Scientist: The target is a DUF4296 domain-containing protein from Hymenobacter: MLTQLVLSAGLLLAAASCARPEQVLPPPNLLSKEEITALLIEFHLLESRIESSRLSPDSARALFQIMHRDVLWQHKLKESDSTFEHSYRYYAMNGKDLDGIYATVIDSLAAREKKMGTKPLPPHH

The starting minibinder is: MDEREREFARRFRRAAEALDRRIEAYARRRGGPSRRRLRRRAMIELARVFSLEGVEVPDEFLNDESGDAAFDFIRSFAESLQ

This is the structural model for those sequences.
Amino acid sequence: MLTQLVLSAGLLLAAASCARPEQVLPPPNLLSKEEITALLIEFHLLESRIESSRLSPDSARALFQIMHRDVLWQHKLKESDSTFEHSYRYYAMNGKDLDGIYATVIDSLAAREKKMGTKPLPPHH
Amino acid sequence: MDEREREFARRFRRAAEALDRRIEAYARRRGGPSRRRLRRRAMIELARVFSLEGVEVPDEFLNDESGDAAFDFIRSFAESLQ
């Protein structure tokens, strides 16, 4: 009867699929979104702890760099292979992935601060 | 060839701008982590990825207290490839 309508619909779907111009290829050892999220949370918590230590900016940066490497090592990652950076770049290049990761990071940091941040700062004279 | 590098820079700029908007929206909505601290670490970690492209990010951009320098670096890099 009208088989041309089915063929036309199929062609439109195929054309839409072929319209994507570039693919961002994943790195060989891509970290999951969950692992990137966990690492980012740890880096943000580390930032907060170092800021509380009242070091000079240069000393705080140097300490952060050392402890950033230590956080990676605790997750069985080597800083020298740049697995974190390659994975982070991949998610940043994929439109909504980094935004979704940071929605979770922010919520986790806020929840952790409520559990810990109810304690007052040490008194100063 | 240069077009692929321009596409990287453009996507990366969009990612940084979307992240900035999310941090701003959160800061308005809640009294959670310091907006300045959250933004600083978020933008500096994003800027560190440029080492994979062979781009040296100046240390003063990685020491900025607000993350503004890191954010501006990402945006300026994308503009410089036009």

All structures and effects on binding here are computed, not measured. Is the design with binder edits R11H, P33K and R41Y an improvement or a regression?

Colleague: A large predicted regression. Y41 keeps nonpolar contacts but loses arginine's salt bridge to target E47, and K33 gives up proline's contact with target L109, A110 and E113. H11 adds a hydrogen bond to target M93's backbone, but the pose shifts. The starting design remains the parent sequence.

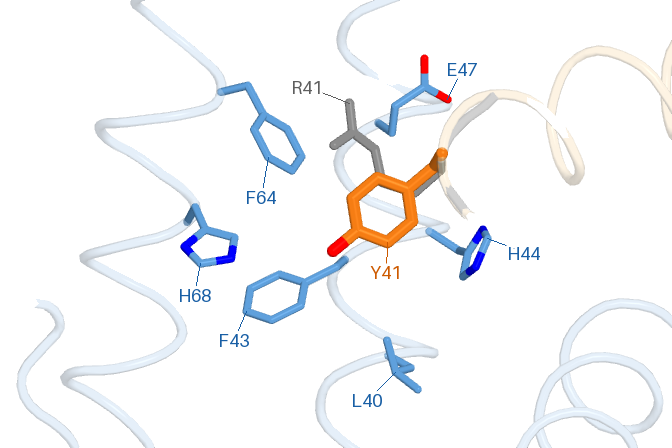
R41Y near target H44, E47 and F64, with the old side chain gray, the new one orange and target residues blue. Each close-up shows one of several predicted models, with close polar atoms joined by dashes; the text counts only contacts that most of the models share.

Scientist: Are L19T, R30L and E45N likely to make the binder stickier?

Colleague: Yes, predicted stickier, so this becomes the parent sequence. In the binder's loop, R30 only grazed target A110, whereas L30 lies against I106, L109 and A110, plausibly a good nonpolar match. T19 and N45 still touch target Y102 and Y88, respectively, and binder R29 gains a salt bridge to target D107. No edit can be credited alone.

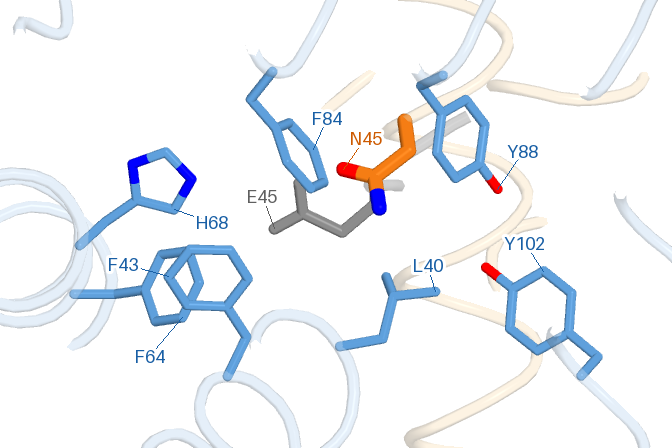
E45N with target F84, Y88 and Y102.

Scientist: Is the design with R41Y, R48L and E53D worse at binding the target?

Colleague: Yes, it is predicted to be far worse. Y41 hydrogen-bonds to target H68, but the salt bridges from binder 41 to target E47 and from binder 48 to target E85 disappear, which may be the cost. D53 preserves the bridge to target R89.

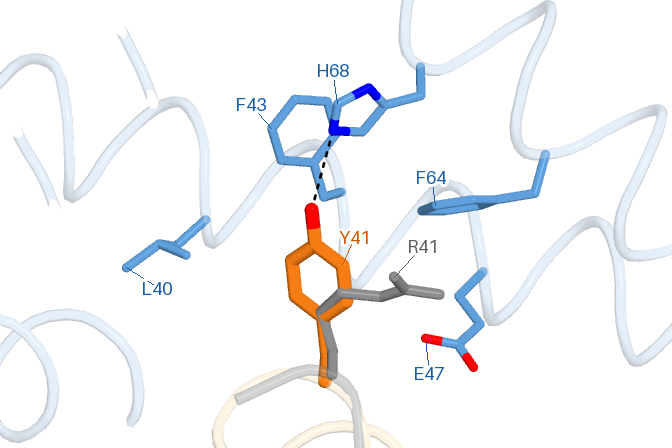
R41Y among target F43, E47, F64 and H68.

Scientist: Do A27M, L30E and R37E bind worse than the parent sequence?

Colleague: Much worse in the prediction, with no reliable placement of the binder. A27 had only brushed target I106. Judging from the parent, E30 brings charge to a nonpolar patch, and E37 puts an acid where arginine paired with target E51.

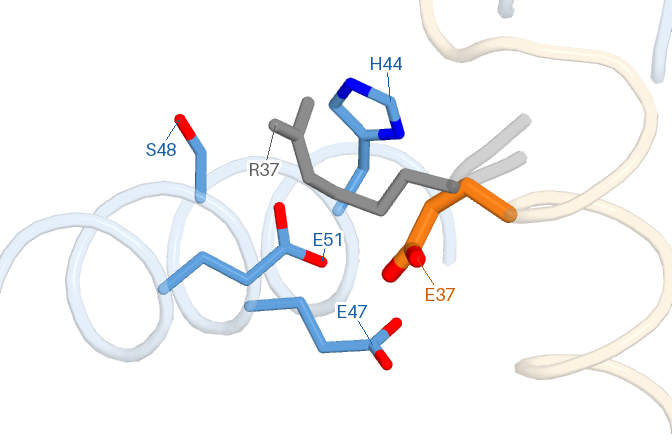
R37E laid onto the parent's pose, near target E47 and E51.

Scientist: What would you anticipate from R37H alone?

Colleague: A predicted decline. R37, on the binder's second helix, reaches target H44, E47, S48 and E51. The shorter histidine keeps only S48 and E51, with a hydrogen bond replacing the salt bridge.

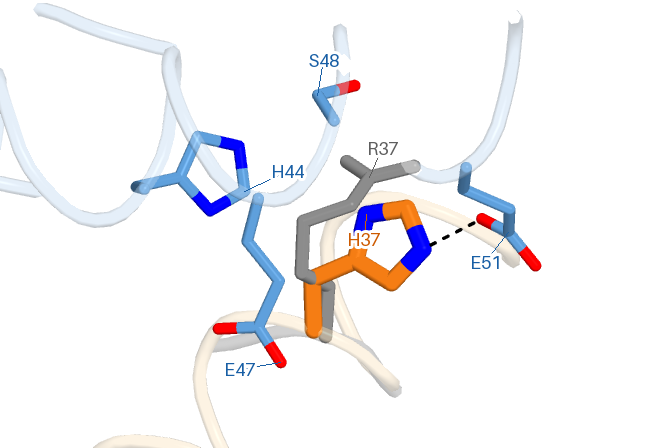
R37H facing target H44, E47, S48 and E51.

Scientist: Do F12L, L38Q and V49D make a weaker binder?

Colleague: Yes, far weaker as modelled, and no trustworthy pose emerges. In the parent, F12 touches target M93, L38 touches target Y102 and I106, and V49 rests against target R89. Shrinking these greasy side chains or making them polar may undo that fit.

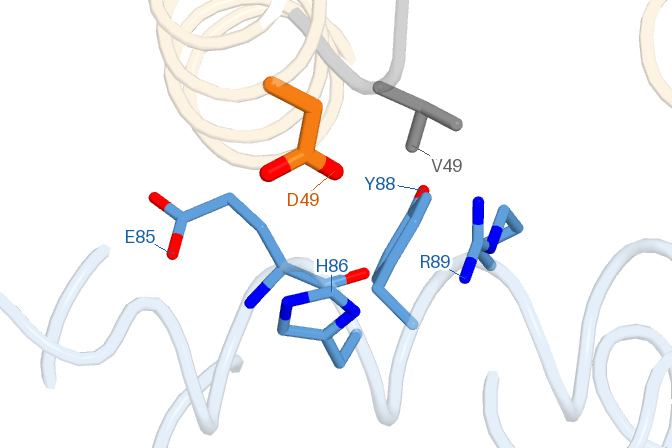
V49D laid onto the parent's pose, near target Y88 and R89.

Scientist: Is R37Q an improvement or a regression?

Colleague: Neither; it is predicted to perform on par, and the parent stays. Glutamine touches target S48 and hydrogen-bonds to E51, while binder R36 picks up a salt bridge to E51. The bridge from position 37 thus seems dispensable. Histidine showed the same arrangement, so these contacts don't explain the difference.

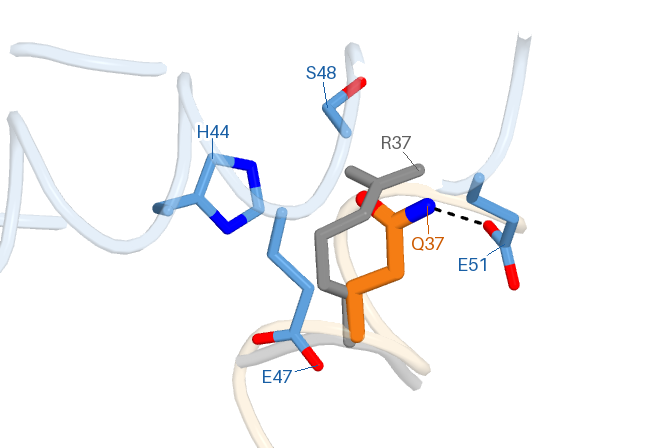
R37Q beside target S48 and E51.

Scientist: Are R29Y, A42Y and V49Q likely to make it stickier?

Colleague: No, the prediction is much less sticky, without a dependable pose. Y29 cannot form the parent's salt bridge to target D107, Y42 may crowd target Y102 where alanine fitted, and Q49 makes the contact with target R89 polar. Their shares can't be separated.

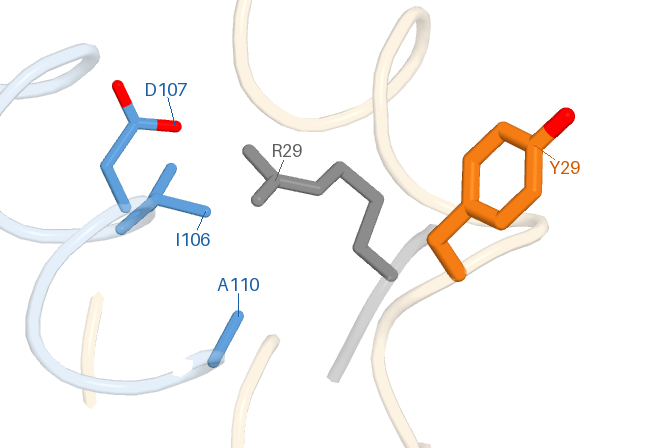
R29Y laid onto the parent's pose, near target D107.

Scientist: Is R37E by itself worse at binding the target?

Colleague: Yes, it is computed to be worse. Arginine's contacts go, and a negative charge sits close to target E51. Since the similarly sized, neutral glutamine is tolerated, repulsion is a likely cause.

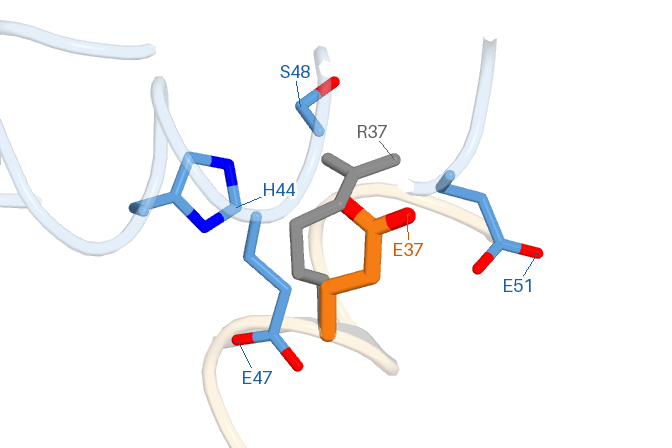
R37E with target E47, S48 and E51.

Scientist: Does the design with Y26F, R37A and R40Y bind worse?

Colleague: Yes, far worse by prediction. F26 still touches target A103 and I106. A37 and Y40 both touch target E47, but their former salt bridges, to E51 and E47 respectively, are gone. Losing both positive charges against this acidic stretch may be too much, even with binder R36 now pairing with E51.

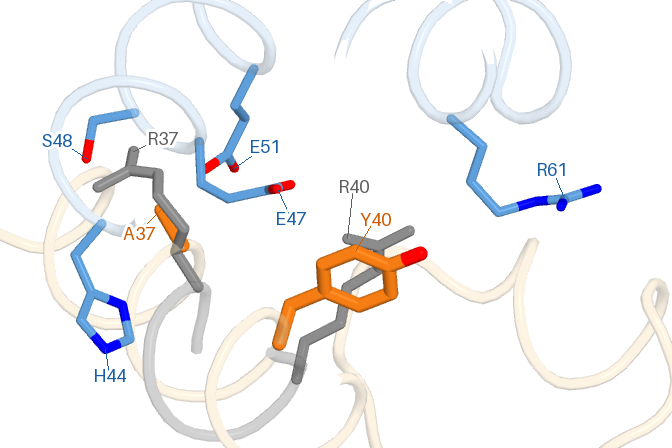
R37A and R40Y near target E47, S48 and E51.

Scientist: What would you expect from R11L, R37E and N45E?

Colleague: A steep predicted decline, with the binder's position left uncertain. Leucine cannot make R11's hydrogen bonds to the backbone of target E22 and M93, and E45 restores a charge beside target Y88. R37E is already unfavorable alone, and the others may compound it.

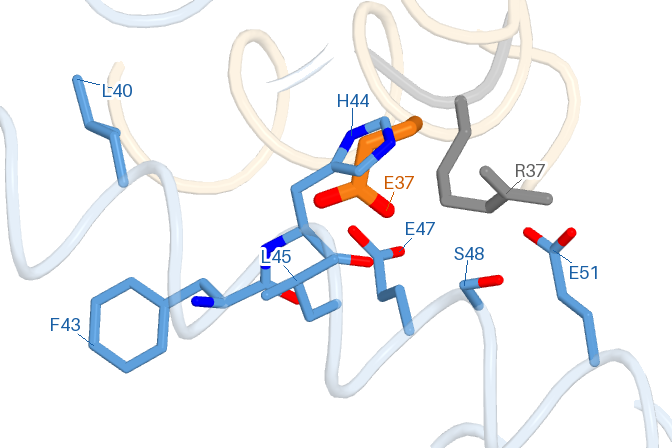
R37E laid onto the parent's pose, near target H44, E47 and E51.

Scientist: Does A15F weaken the binder?

Colleague: Yes, greatly, according to the model. A15, on the first helix, hardly reaches target A92, while phenylalanine contacts both A92 and L98. Added contact doesn't explain a loss; perhaps the ring is too bulky for the gap.

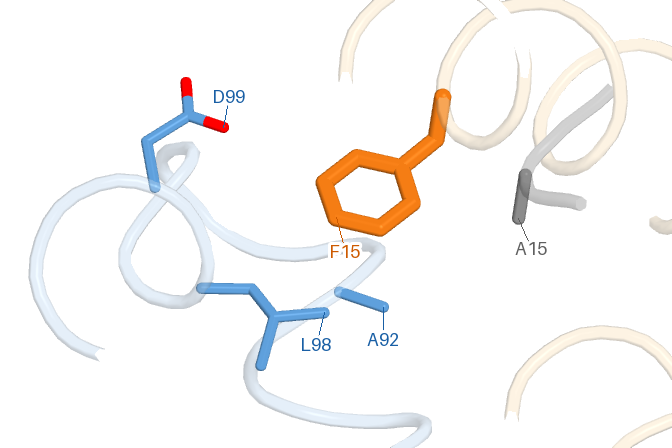
A15F near target A92, L98 and D99.

Scientist: Is Y26R an improvement or a regression?

Colleague: A predicted improvement, and it becomes the parent sequence. Arginine, on the first helix, keeps tyrosine's contacts with target A103 and I106 and adds a salt bridge to D99. Its long stem probably serves the nonpolar surface while its charged tip reaches the acid.

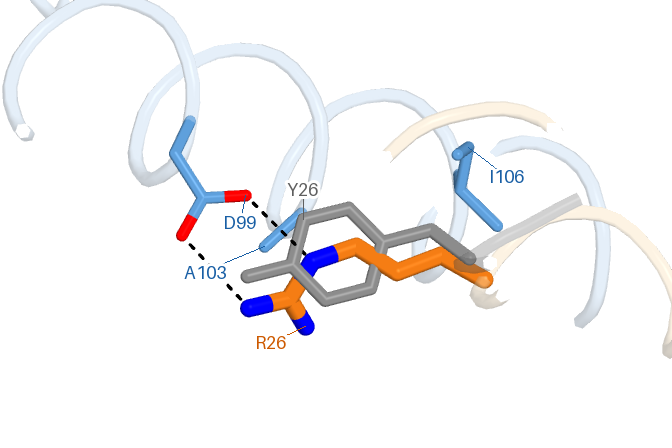
Y26R with target D99, A103 and I106.

Scientist: Are I23F, R48E and E53R likely to make it stickier?

Colleague: No, it is expected to be far less sticky. F23 touches target Y102 as isoleucine did. However, E48 places like charge near target E85, and R53 loses the salt bridge to target R89. The charge reversals are plausible culprits, though neither is isolated.

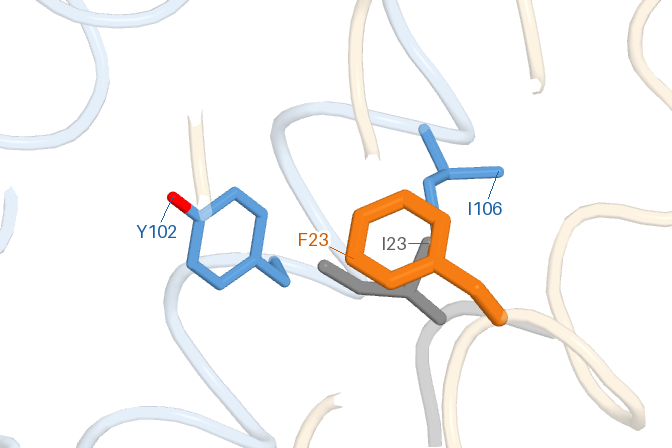
I23F beside target Y102 and I106.

Scientist: Is A42L worse at binding the target?

Colleague: Yes, predicted worse. Leucine still touches target Y102, but the backbone hydrogen bond from this second-helix position to target Y88 is lost, as is binder N45's contact with target F84. The larger side chain may push the helix away.

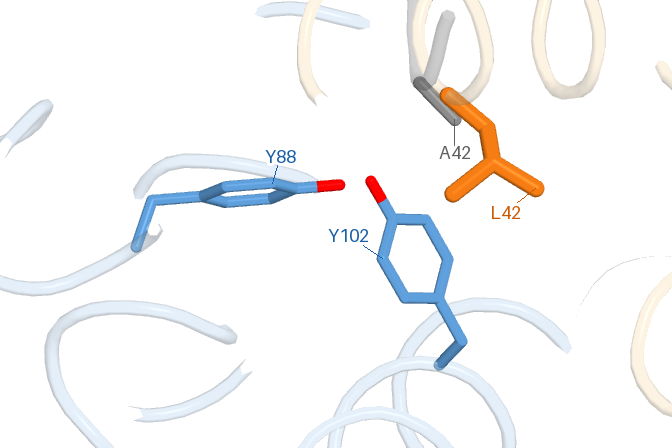
A42L near target Y88 and Y102.

Scientist: Does F8H bind worse than the parent sequence?

Colleague: Yes, worse in the prediction. Both rings touch target M93, but polar histidine probably suits methionine less well. Elsewhere, some contacts appear while others go, including binder L30's with target I106.

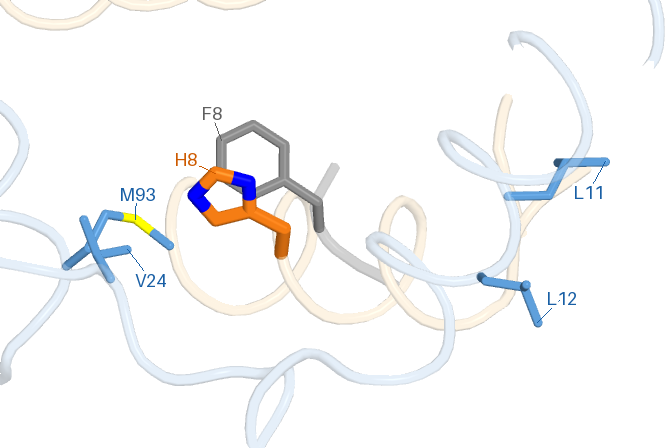
F8H near target V24 and M93.

Scientist: Which design is best overall?

Colleague: The one carrying L19T, Y26R, R30L and E45N, predicted to bind far better than the start, with a confidently modelled interface: MDEREREFARRFRRAAEATDRRIEARARRLGGPSRRRLRRRAMINLARVFSLEGVEVPDEFLNDESGDAAFDFIRSFAESLQ

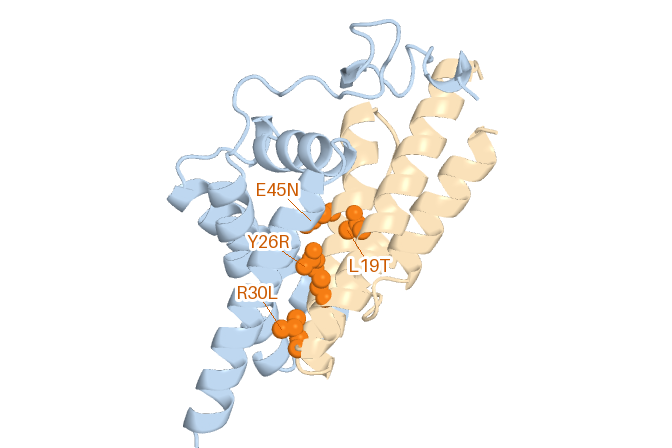
The final complex, with the target pale blue, the binder pale orange and side chains differing from the start as orange spheres.

Scientist: What does this target want from a binder?

Colleague: The predictions favor positive charges facing its acids: binder R22 and R26 at D99, R29 at D107, R40 and R41 at E47, and R36 and R37 at E51, though glutamine also serves at 37. Binder E53 complements target R89.

They also favor nonpolar side chains: binder F8 and F12 against target M93, L30 and L38 along the target helix bearing Y102, I106 and L109, and L46, V49 and L52 around target Y88 and R89. Many of these preferences rest on combined edits or contacts alone. The clearest lessons from single edits are to keep arginine at binder 26, leave 15 and 42 small, and avoid histidine at 8 or 37 and an acid facing target E51.